User: What is the starting design, and how does it sit on its target?
Target, lysozyme: MAKELILDVSHHQDPNNFNWAKLKDEIDLILIRVQYGSNTIDRQYKKFVELAEKHKIPFGHYAYGVFVSSKDAVVEANNFLKRGDSEATVWILDVESDTIESCKNSPLGEASQAFIDTLSKAGKKTGFYYEHLILENMV
Binder, a nanobody: DVQLQESGGGLVQAGGSLRLSCAASGSISDFELMGWWRQAPGKEREFVARITSQGFTELADSVKGRFTISIDSAENTLALQMNRLKPEDTAVYYCFAYDEGKYWGQGTQVTVSS

The predicted pose of the binder on its target:
């Protein structure tokens, strides 16, 4: 089965250092980080969107979760909806080590689902990434 | 480059109150999470309280109803109000913060005498 080639980007990459014409031929989607938590807006995401649109590369968005509860997750999801570009084809919750740590005293699965449900209710195609780490003692 | 400095620790009798403060070298509004952990002699560091940039708080079960965590944006500080202190609250209290990096203060001693 053919796999889609997806490139994840954030402020850790300089959008001006990419060969955008070559990238268009090599990837199926660029996932552009909008935020880390609720207060930290990725400083490069609008430039990535601008260049993806200029070169007609499909793009989506992701948000790195830093929520402590389901209520906090809903706030972060609403921030994500306000900030992201309406042309993004998919909206992803990124669950990684800081998400696991921030949500360690609340059910992570329920909080993550609350985030996803908020996006789905807003009509977005959604999903999430998570670390490949074993989470045996992290609830 | 981010520095956290605790203050307000000291010696207090059981039933008393203390207010801890944590000053940050950068803007406190830049952090996603801030909070307090503590470590008693011979024990592992344990969670006490944390607060998100949006004002959501969590407290350890052992301090619920006695401790309150808050952010003072005007003074650029994190605070922990500790009431009805017990000898078991004796520990070094550490401030922590997240902003993609993780930062810890040096600690301030709280001693509750019986």
């Amino acid at each position: 089965m053919a796999k889609e080639l997806i490139l994840d980007v954030s402020h850790h990459q300089d959008p001006n250092n990419f060969n955008w014409a070559k990238l268009k031929d090599e990837i199926d989607l660029i996932l552009i980080r909008v935020q880390y938590g609720s207060n930290t807006i990725d400083r490069q995401y609008k430039k990535f969107v601008e260049l993806a649109e200029k070169h007609k590369i499909p793009f989506g968005h992701y948000a790195y979760g830093v929520f402590v509860s389901s209520k906090d997750a809903v706030v972060e999801a609403n921030n994500f909806l306000k900030r992201g570009d309406s042309e993004a084809t998919v909206w992803i919750l990124d669950v990684e080590s800081d998400t696991i740590e921030s949500c360690k005293n609340s059910p992570l699965g329920e909080a993550s689902q609350a985030f996803i449900d908020t996006l789905s209710k807003a009509g977005k195609k959604t999903g999430f990434y998570y670390e490949h780490l074993i989470l045996e003692n992290m609830v | 480059d981010v520095q956290l400095q605790e203050s307000g620790g000291g010696l207090v009798q059981a039933g008393g109150s203390l207010r801890l403060s944590c000053a940050a070298s950068g803007s406190i509004s830049d952090f996603e999470l801030m909070g307090w952990w503590r470590q008693a002699p011979g024990k592992e560091r344990e969670f006490v309280a944390r607060i998100t940039s949006q004002g959501f708080t969590e407290l350890a079960d052992s301090v619920k109803g006695r401790f309150t965590i808050s952010i003072d944006s005007a003074e650029n500080t994190l605070a922990l109000q500790m009431n009805r202190l017990k000898p078991e609250d004796t520990a070094v209290y550490y401030c922590f913060a997240y902003d993609e990096g993780k930062y810890w203060g040096q600690g301030t001693q709280v001693t509750v005498s019986s």

Model: All structures and binding effects here are computational predictions, with no experimental measurements behind them. Numbering runs sequentially along each chain, not by an antibody scheme. The binder's CDR1 lies against the target's Tyr36–Thr40 loop, and CDR2 reaches from target Val68 and the Lys71–Val75 helical stretch to Asn105. CDR3 forms salt bridges with target Arg33 and Asp98.

User: In the first round, does aspartate in place of Glu58, in the binder's CDR2, gain or lose affinity?

Model: It gains predicted affinity and is carried forward. Glu58 only rests against target Asn105, whereas Asp58 also hydrogen-bonds to it. The shorter side chain probably positions its carboxylate better.

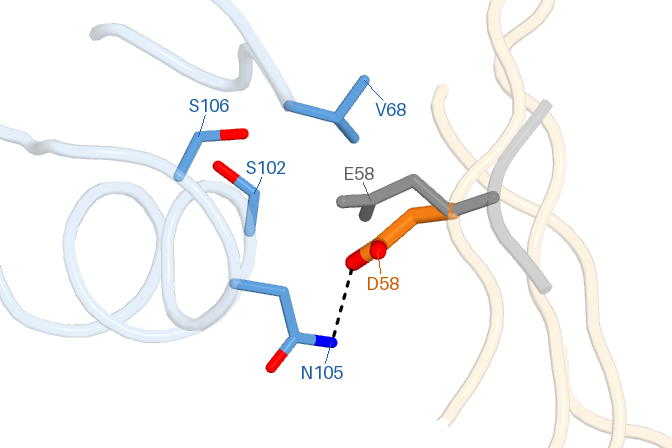
Aspartate in place of Glu58 near target Asn105, with the old side chain gray, the new one orange and target residues blue. Dashes in these pictures mark polar contacts in a single prediction; the text counts only contacts that most of the models share.

User: With arginine in place of Phe56 and glutamine in place of Leu59, both in CDR2, is the binder a weaker or stronger partner?

Model: Much weaker, the predictions suggest, with no reliable pose. Phe56 lies against target Lys71, Asp72 and Val75, while Leu59 only grazes Asn105. Losing the aromatic packing is a plausible cause, but the changes are not separated.

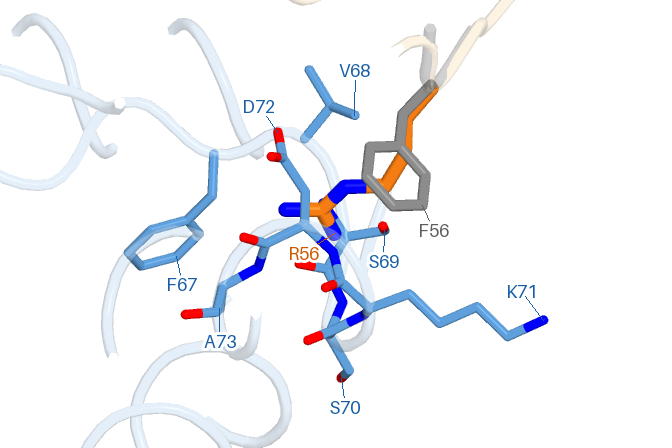
Arginine in place of Phe56, laid onto the earlier pose, near target Lys71 and Asp72.

User: Does glutamate in place of Asp30 with tryptophan in place of Phe31, in CDR1, outperform the best design so far?

Model: No, it is predicted to underperform. Both positions merely brush target Asn39 before and after, so the contacts don't explain the loss.

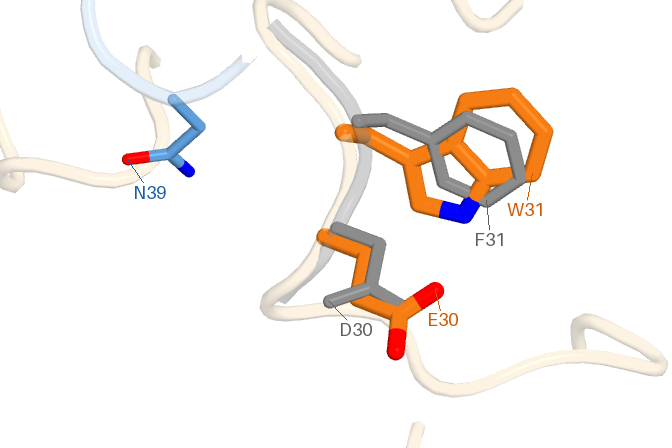
Glutamate in place of Asp30 and tryptophan in place of Phe31, near target Asn39.

User: Will asparagine in place of both Glu32 and Gln54 let the binder engage more strongly?

Model: Yes, more strongly in the model, and both are kept. In CDR1, Asn32 retains hydrogen bonds to the backbone of target Ser38 and Asn39, adds one to Thr40, and removes a negative charge near Glu76. In CDR2, Asn54 still touches target Val75 and now bonds to Ser38 and Asp72. Shorter polar side chains seem to fit, though either change could be responsible.

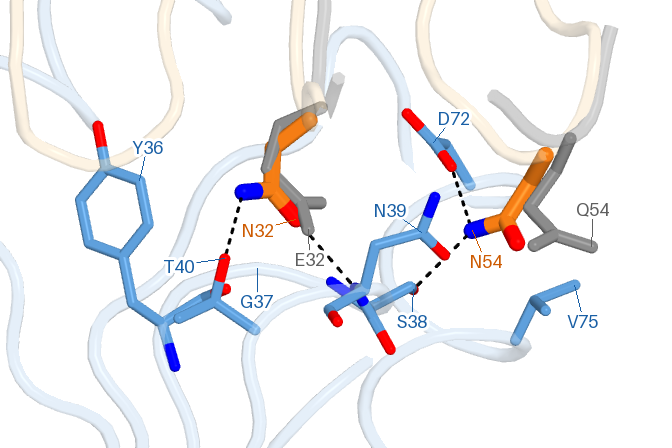
Asparagine in place of Glu32 and Gln54, near target Ser38, Asn39, Thr40 and Asp72.

User: How does serine in place of Lys102, in the binder's CDR3, affect recognition?

Model: Predicted recognition suffers. Lysine's salt bridge to target Asp98 disappears, and serine finds no lasting contact. That may contribute, though one substitution cannot show that the charge is required.

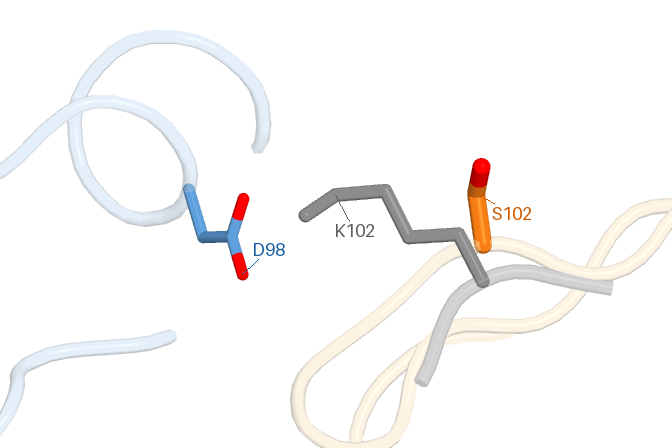
Serine in place of Lys102, near target Asp98.

User: Say we put serine in place of Thr52, in CDR2. Gain, loss or no real change?

Model: A predicted gain, and it is kept. Serine still touches target Val68 and hydrogen-bonds to Asp72, while binder Asn32 picks up packing against target Gly37 and Val66. Shedding a methyl group may let the binder settle into a tight spot.

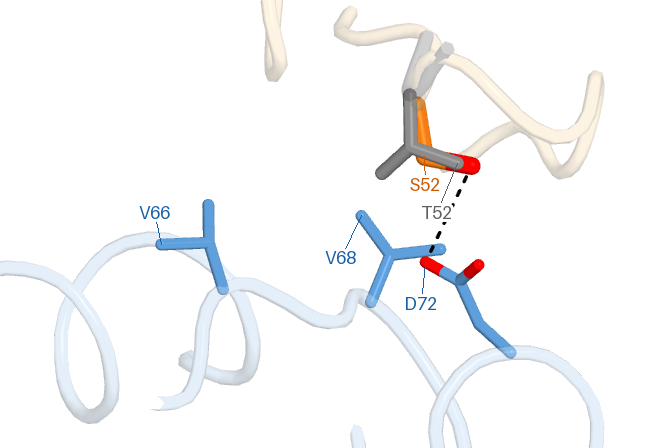
Serine in place of Thr52, near target Val68 and Asp72.

User: What happens to affinity with asparagine in place of Phe56 and glycine in place of Asp58?

Model: Predicted affinity falls sharply. Asn56 hydrogen-bonds to target Asp72 but no longer lies against Lys71, and Gly58 gives up the hold on Asn105. Either loss could matter.

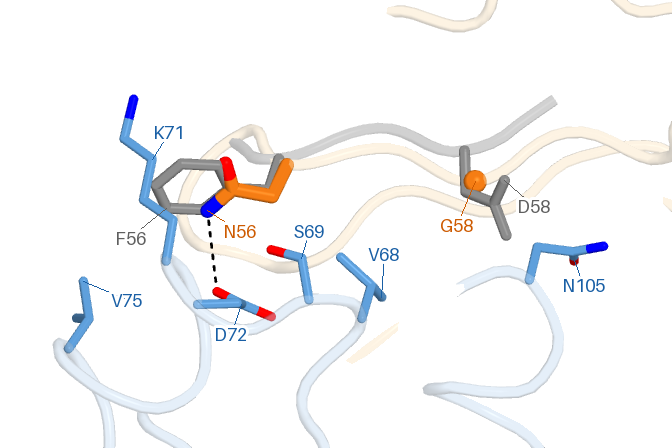
Asparagine in place of Phe56 and glycine in place of Asp58, near target Lys71, Asp72 and Asn105.

User: Does serine in place of Phe56, alone, make a weaker or stronger partner?

Model: Far weaker, by prediction. Serine touches target Asp72 but loses Lys71. This round isolates position 56 and suggests that a broad ring against the lysine's hydrocarbon stem supplies packing that a small polar group cannot.

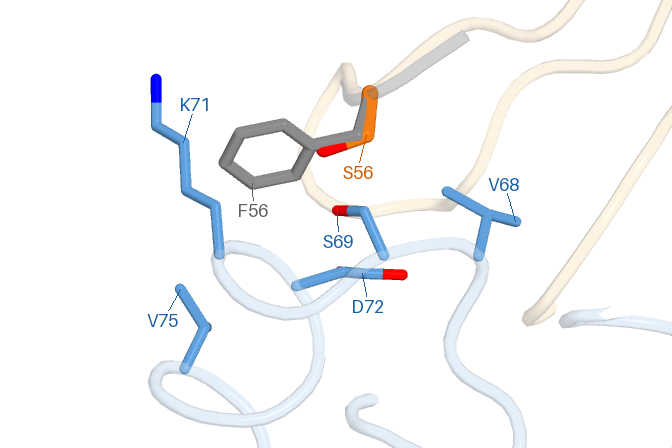
Serine in place of Phe56, near target Lys71, Asp72 and Val75.

User: Take arginine in place of Ser29, histidine in place of Ser52 and arginine in place of Lys102. Does that outperform the best design so far?

Model: No, it does far worse computationally and has no dependable pose. The original residues contact target Asn39, Val68 with Asp72, and Asp98, respectively. Histidine may crowd the space serine occupies, but no single change can be blamed.

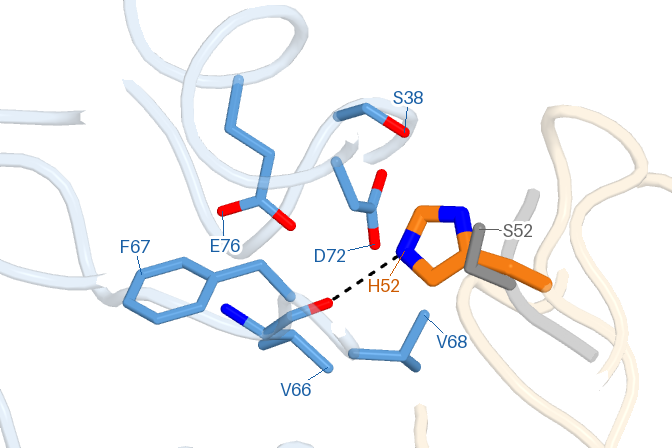
Histidine in place of Ser52, near target Val68 and Asp72.

User: Will glutamine in place of Asp58 and arginine in place of Lys102 strengthen engagement?

Model: No, it is expected to bind about as strongly, so neither is kept. Gln58 hydrogen-bonds to target Ser106 and the Asn105 backbone. Arg102 preserves the salt bridge to target Asp98 and adds a bond to the Ser97 backbone. Both seem to do their predecessors' jobs.

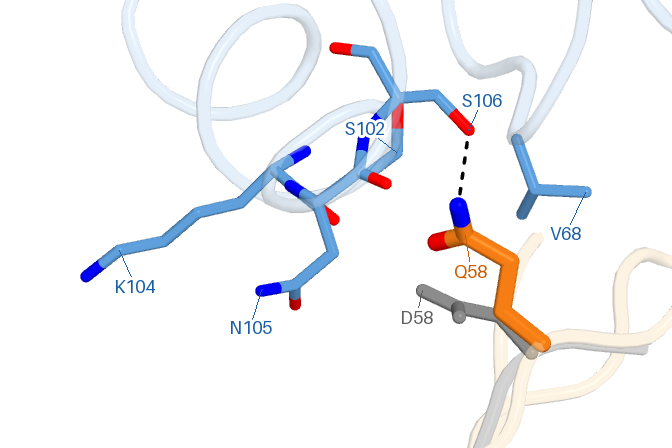
Glutamine in place of Asp58, near target Asn105 and Ser106.

User: How is recognition affected by tryptophan in place of Phe31 and histidine in place of Asn32?

Model: It suffers badly in the model. Trp31 keeps its backbone bond to target Asn39, but His32 loses the bonds to the Ser38 and Asn39 backbone, and binder Lys102 loses its salt bridge. The histidine ring may fit this loop poorly, although tryptophan also features in an earlier loss.

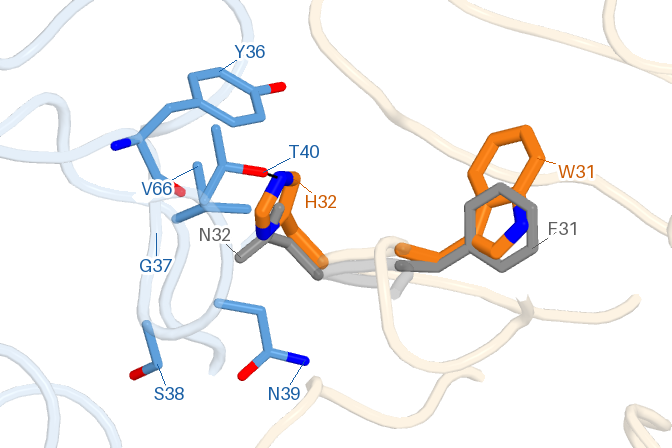
Tryptophan in place of Phe31 and histidine in place of Asn32, near the target's Tyr36–Thr40 loop.

User: Suppose we use tyrosine in place of Ser52. Gain, loss or no real change?

Model: A large predicted loss, with no trustworthy pose. Serine sits against target Val68 and bonds to Asp72, and a ring is probably too bulky there. That fits the threonine and histidine results.

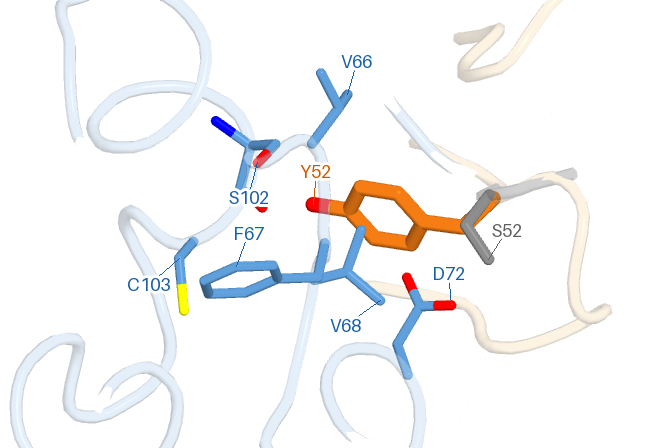
Tyrosine in place of Ser52, laid onto the earlier pose, near target Val68 and Asp72.

User: Is affinity gained or lost with leucine in place of Phe31, aspartate in place of Asn32 and glycine in place of Ser53?

Model: It is gained, according to the prediction, and all are carried forward. Asp32 hydrogen-bonds to the backbone of target Ser38, Asn39 and Thr40, plausibly because a carboxylate suits backbone NH groups. Leu31 keeps the backbone bond to target Asn39, and position 53 in CDR2 has little contact either way. The credit cannot be divided.

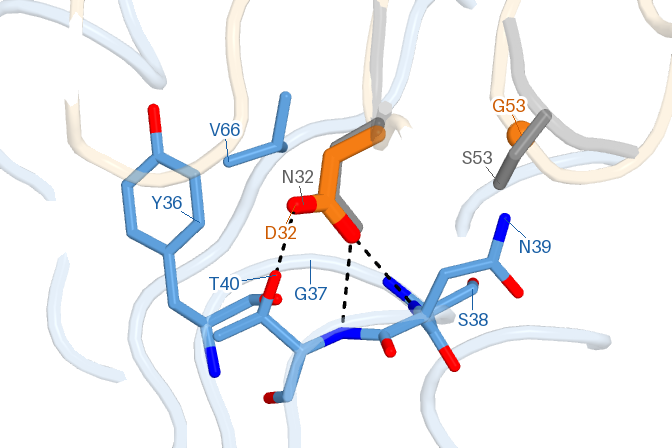
Aspartate in place of Asn32 and glycine in place of Ser53, near target Ser38, Asn39 and Thr40.

User: Is the binder weaker or stronger with asparagine in place of Ser29, in CDR1?

Model: Apparently neither, in the model, so serine stays. Both bond to target Asn39 through their own backbone, which probably makes this swap unimportant.

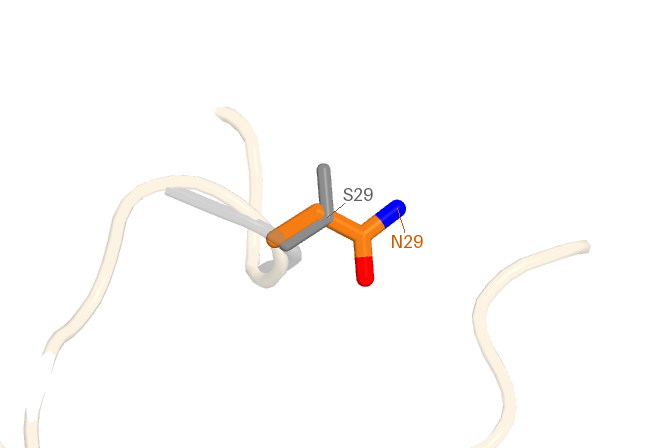
Asparagine in place of Ser29, with no target residue close enough to draw.

User: Does serine in place of Asp30 with glycine in place of Asp58 beat the best design so far?

Model: No, its predicted binding is far worse. Position 30 still only skims target Asn39 and Thr40. Gly58 loses Asn105, and binder Arg50 loses its salt bridge to target Glu101. Both also happen in the earlier Gly58 variant, casting suspicion on glycine, although it is never tested alone.

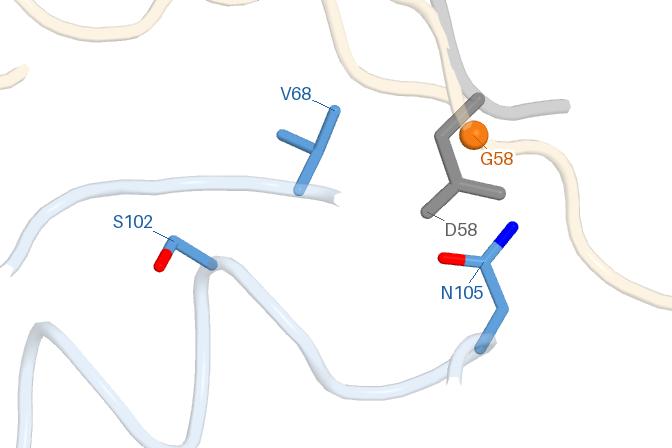
Glycine in place of Asp58, near target Asn105.

User: Will arginine in place of Tyr98, in the binder's CDR3, give stronger engagement?

Model: No, modelled binding is about the same, and tyrosine stays. Tyrosine rests on the target's Asp98. Arginine adds a salt bridge to it, but binder Lys102 loses its own, so one pairing seems simply to replace another.

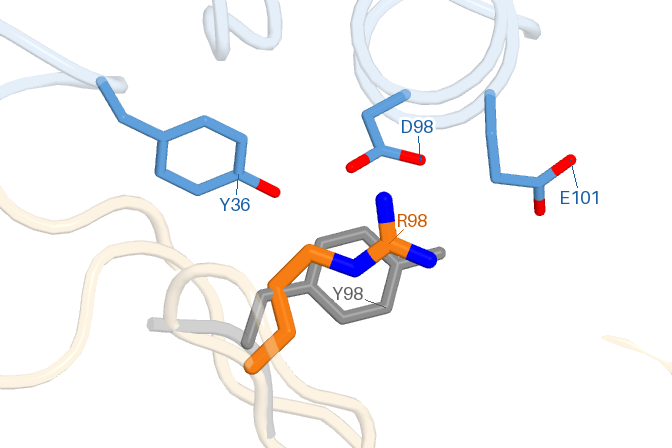
Arginine in place of Tyr98, near target Asp98 and Glu101.

User: What does asparagine in place of Lys102 do to recognition?

Model: Predicted recognition is essentially unchanged, and lysine stays. Asparagine hardly reaches target Asp98, while binder Asp99 and Glu100 gain contacts with target Thr40. The salt bridge thus looks dispensable in this design, and the contacts don't fully explain why serine fares worse in the earlier one.

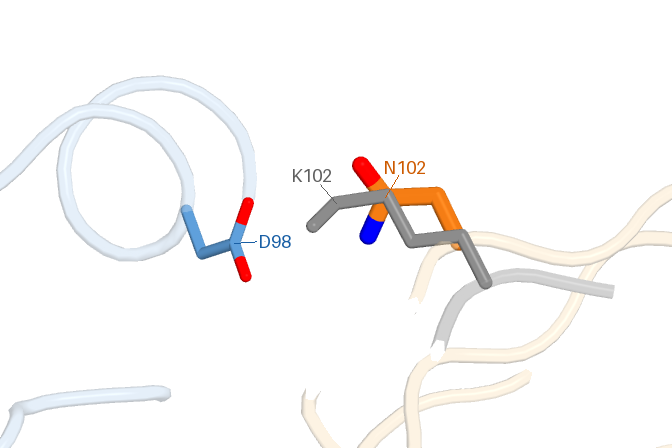
Asparagine in place of Lys102, near target Asp98.

User: Which design comes out best overall?

Model: The one carrying Leu31, Asp32, Ser52, Gly53, Asn54 and Asp58. It is predicted to bind far better than the start, with a confidently modelled interface.
Its sequence: DVQLQESGGGLVQAGGSLRLSCAASGSISDLDLMGWWRQAPGKEREFVARISGNGFTDLADSVKGRFTISIDSAENTLALQMNRLKPEDTAVYYCFAYDEGKYWGQGTQVTVSS

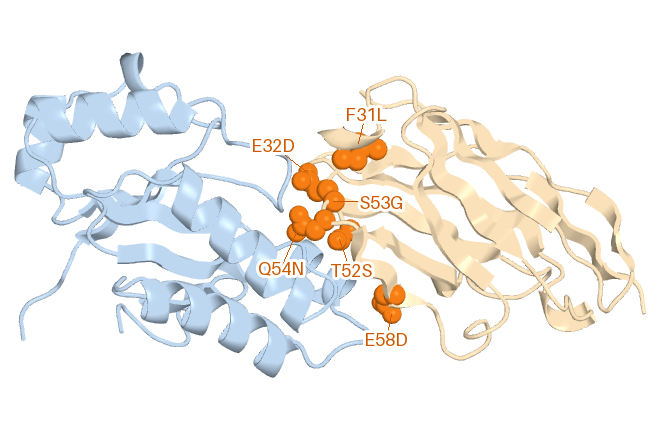
The final complex, with the target pale blue, the binder pale orange and side chains that differ from the start as orange spheres.

User: What does this target want from a binder?

Model: The predictions favor phenylalanine at binder position 56, against target Lys71, Asp72 and Val75, and a small serine at 52, between target Val68 and Asp72. They also favor short hydrogen-bonding side chains: aspartate at 32 for the target's Ser38–Thr40 backbone, asparagine at 54 for Ser38 and Asp72, and aspartate at 58 for Asn105. Support at 32 and 54 comes only from combined changes.

Binder Arg50 and Glu100 pair with target Glu101 and Arg33 but are never varied. Extra positive charge near target Asp98 brings no predicted benefit. The predictions argue against rings at binder position 52 and polar replacements at 56, and less certainly against tryptophan at 31, histidine at 32 and glycine at 58.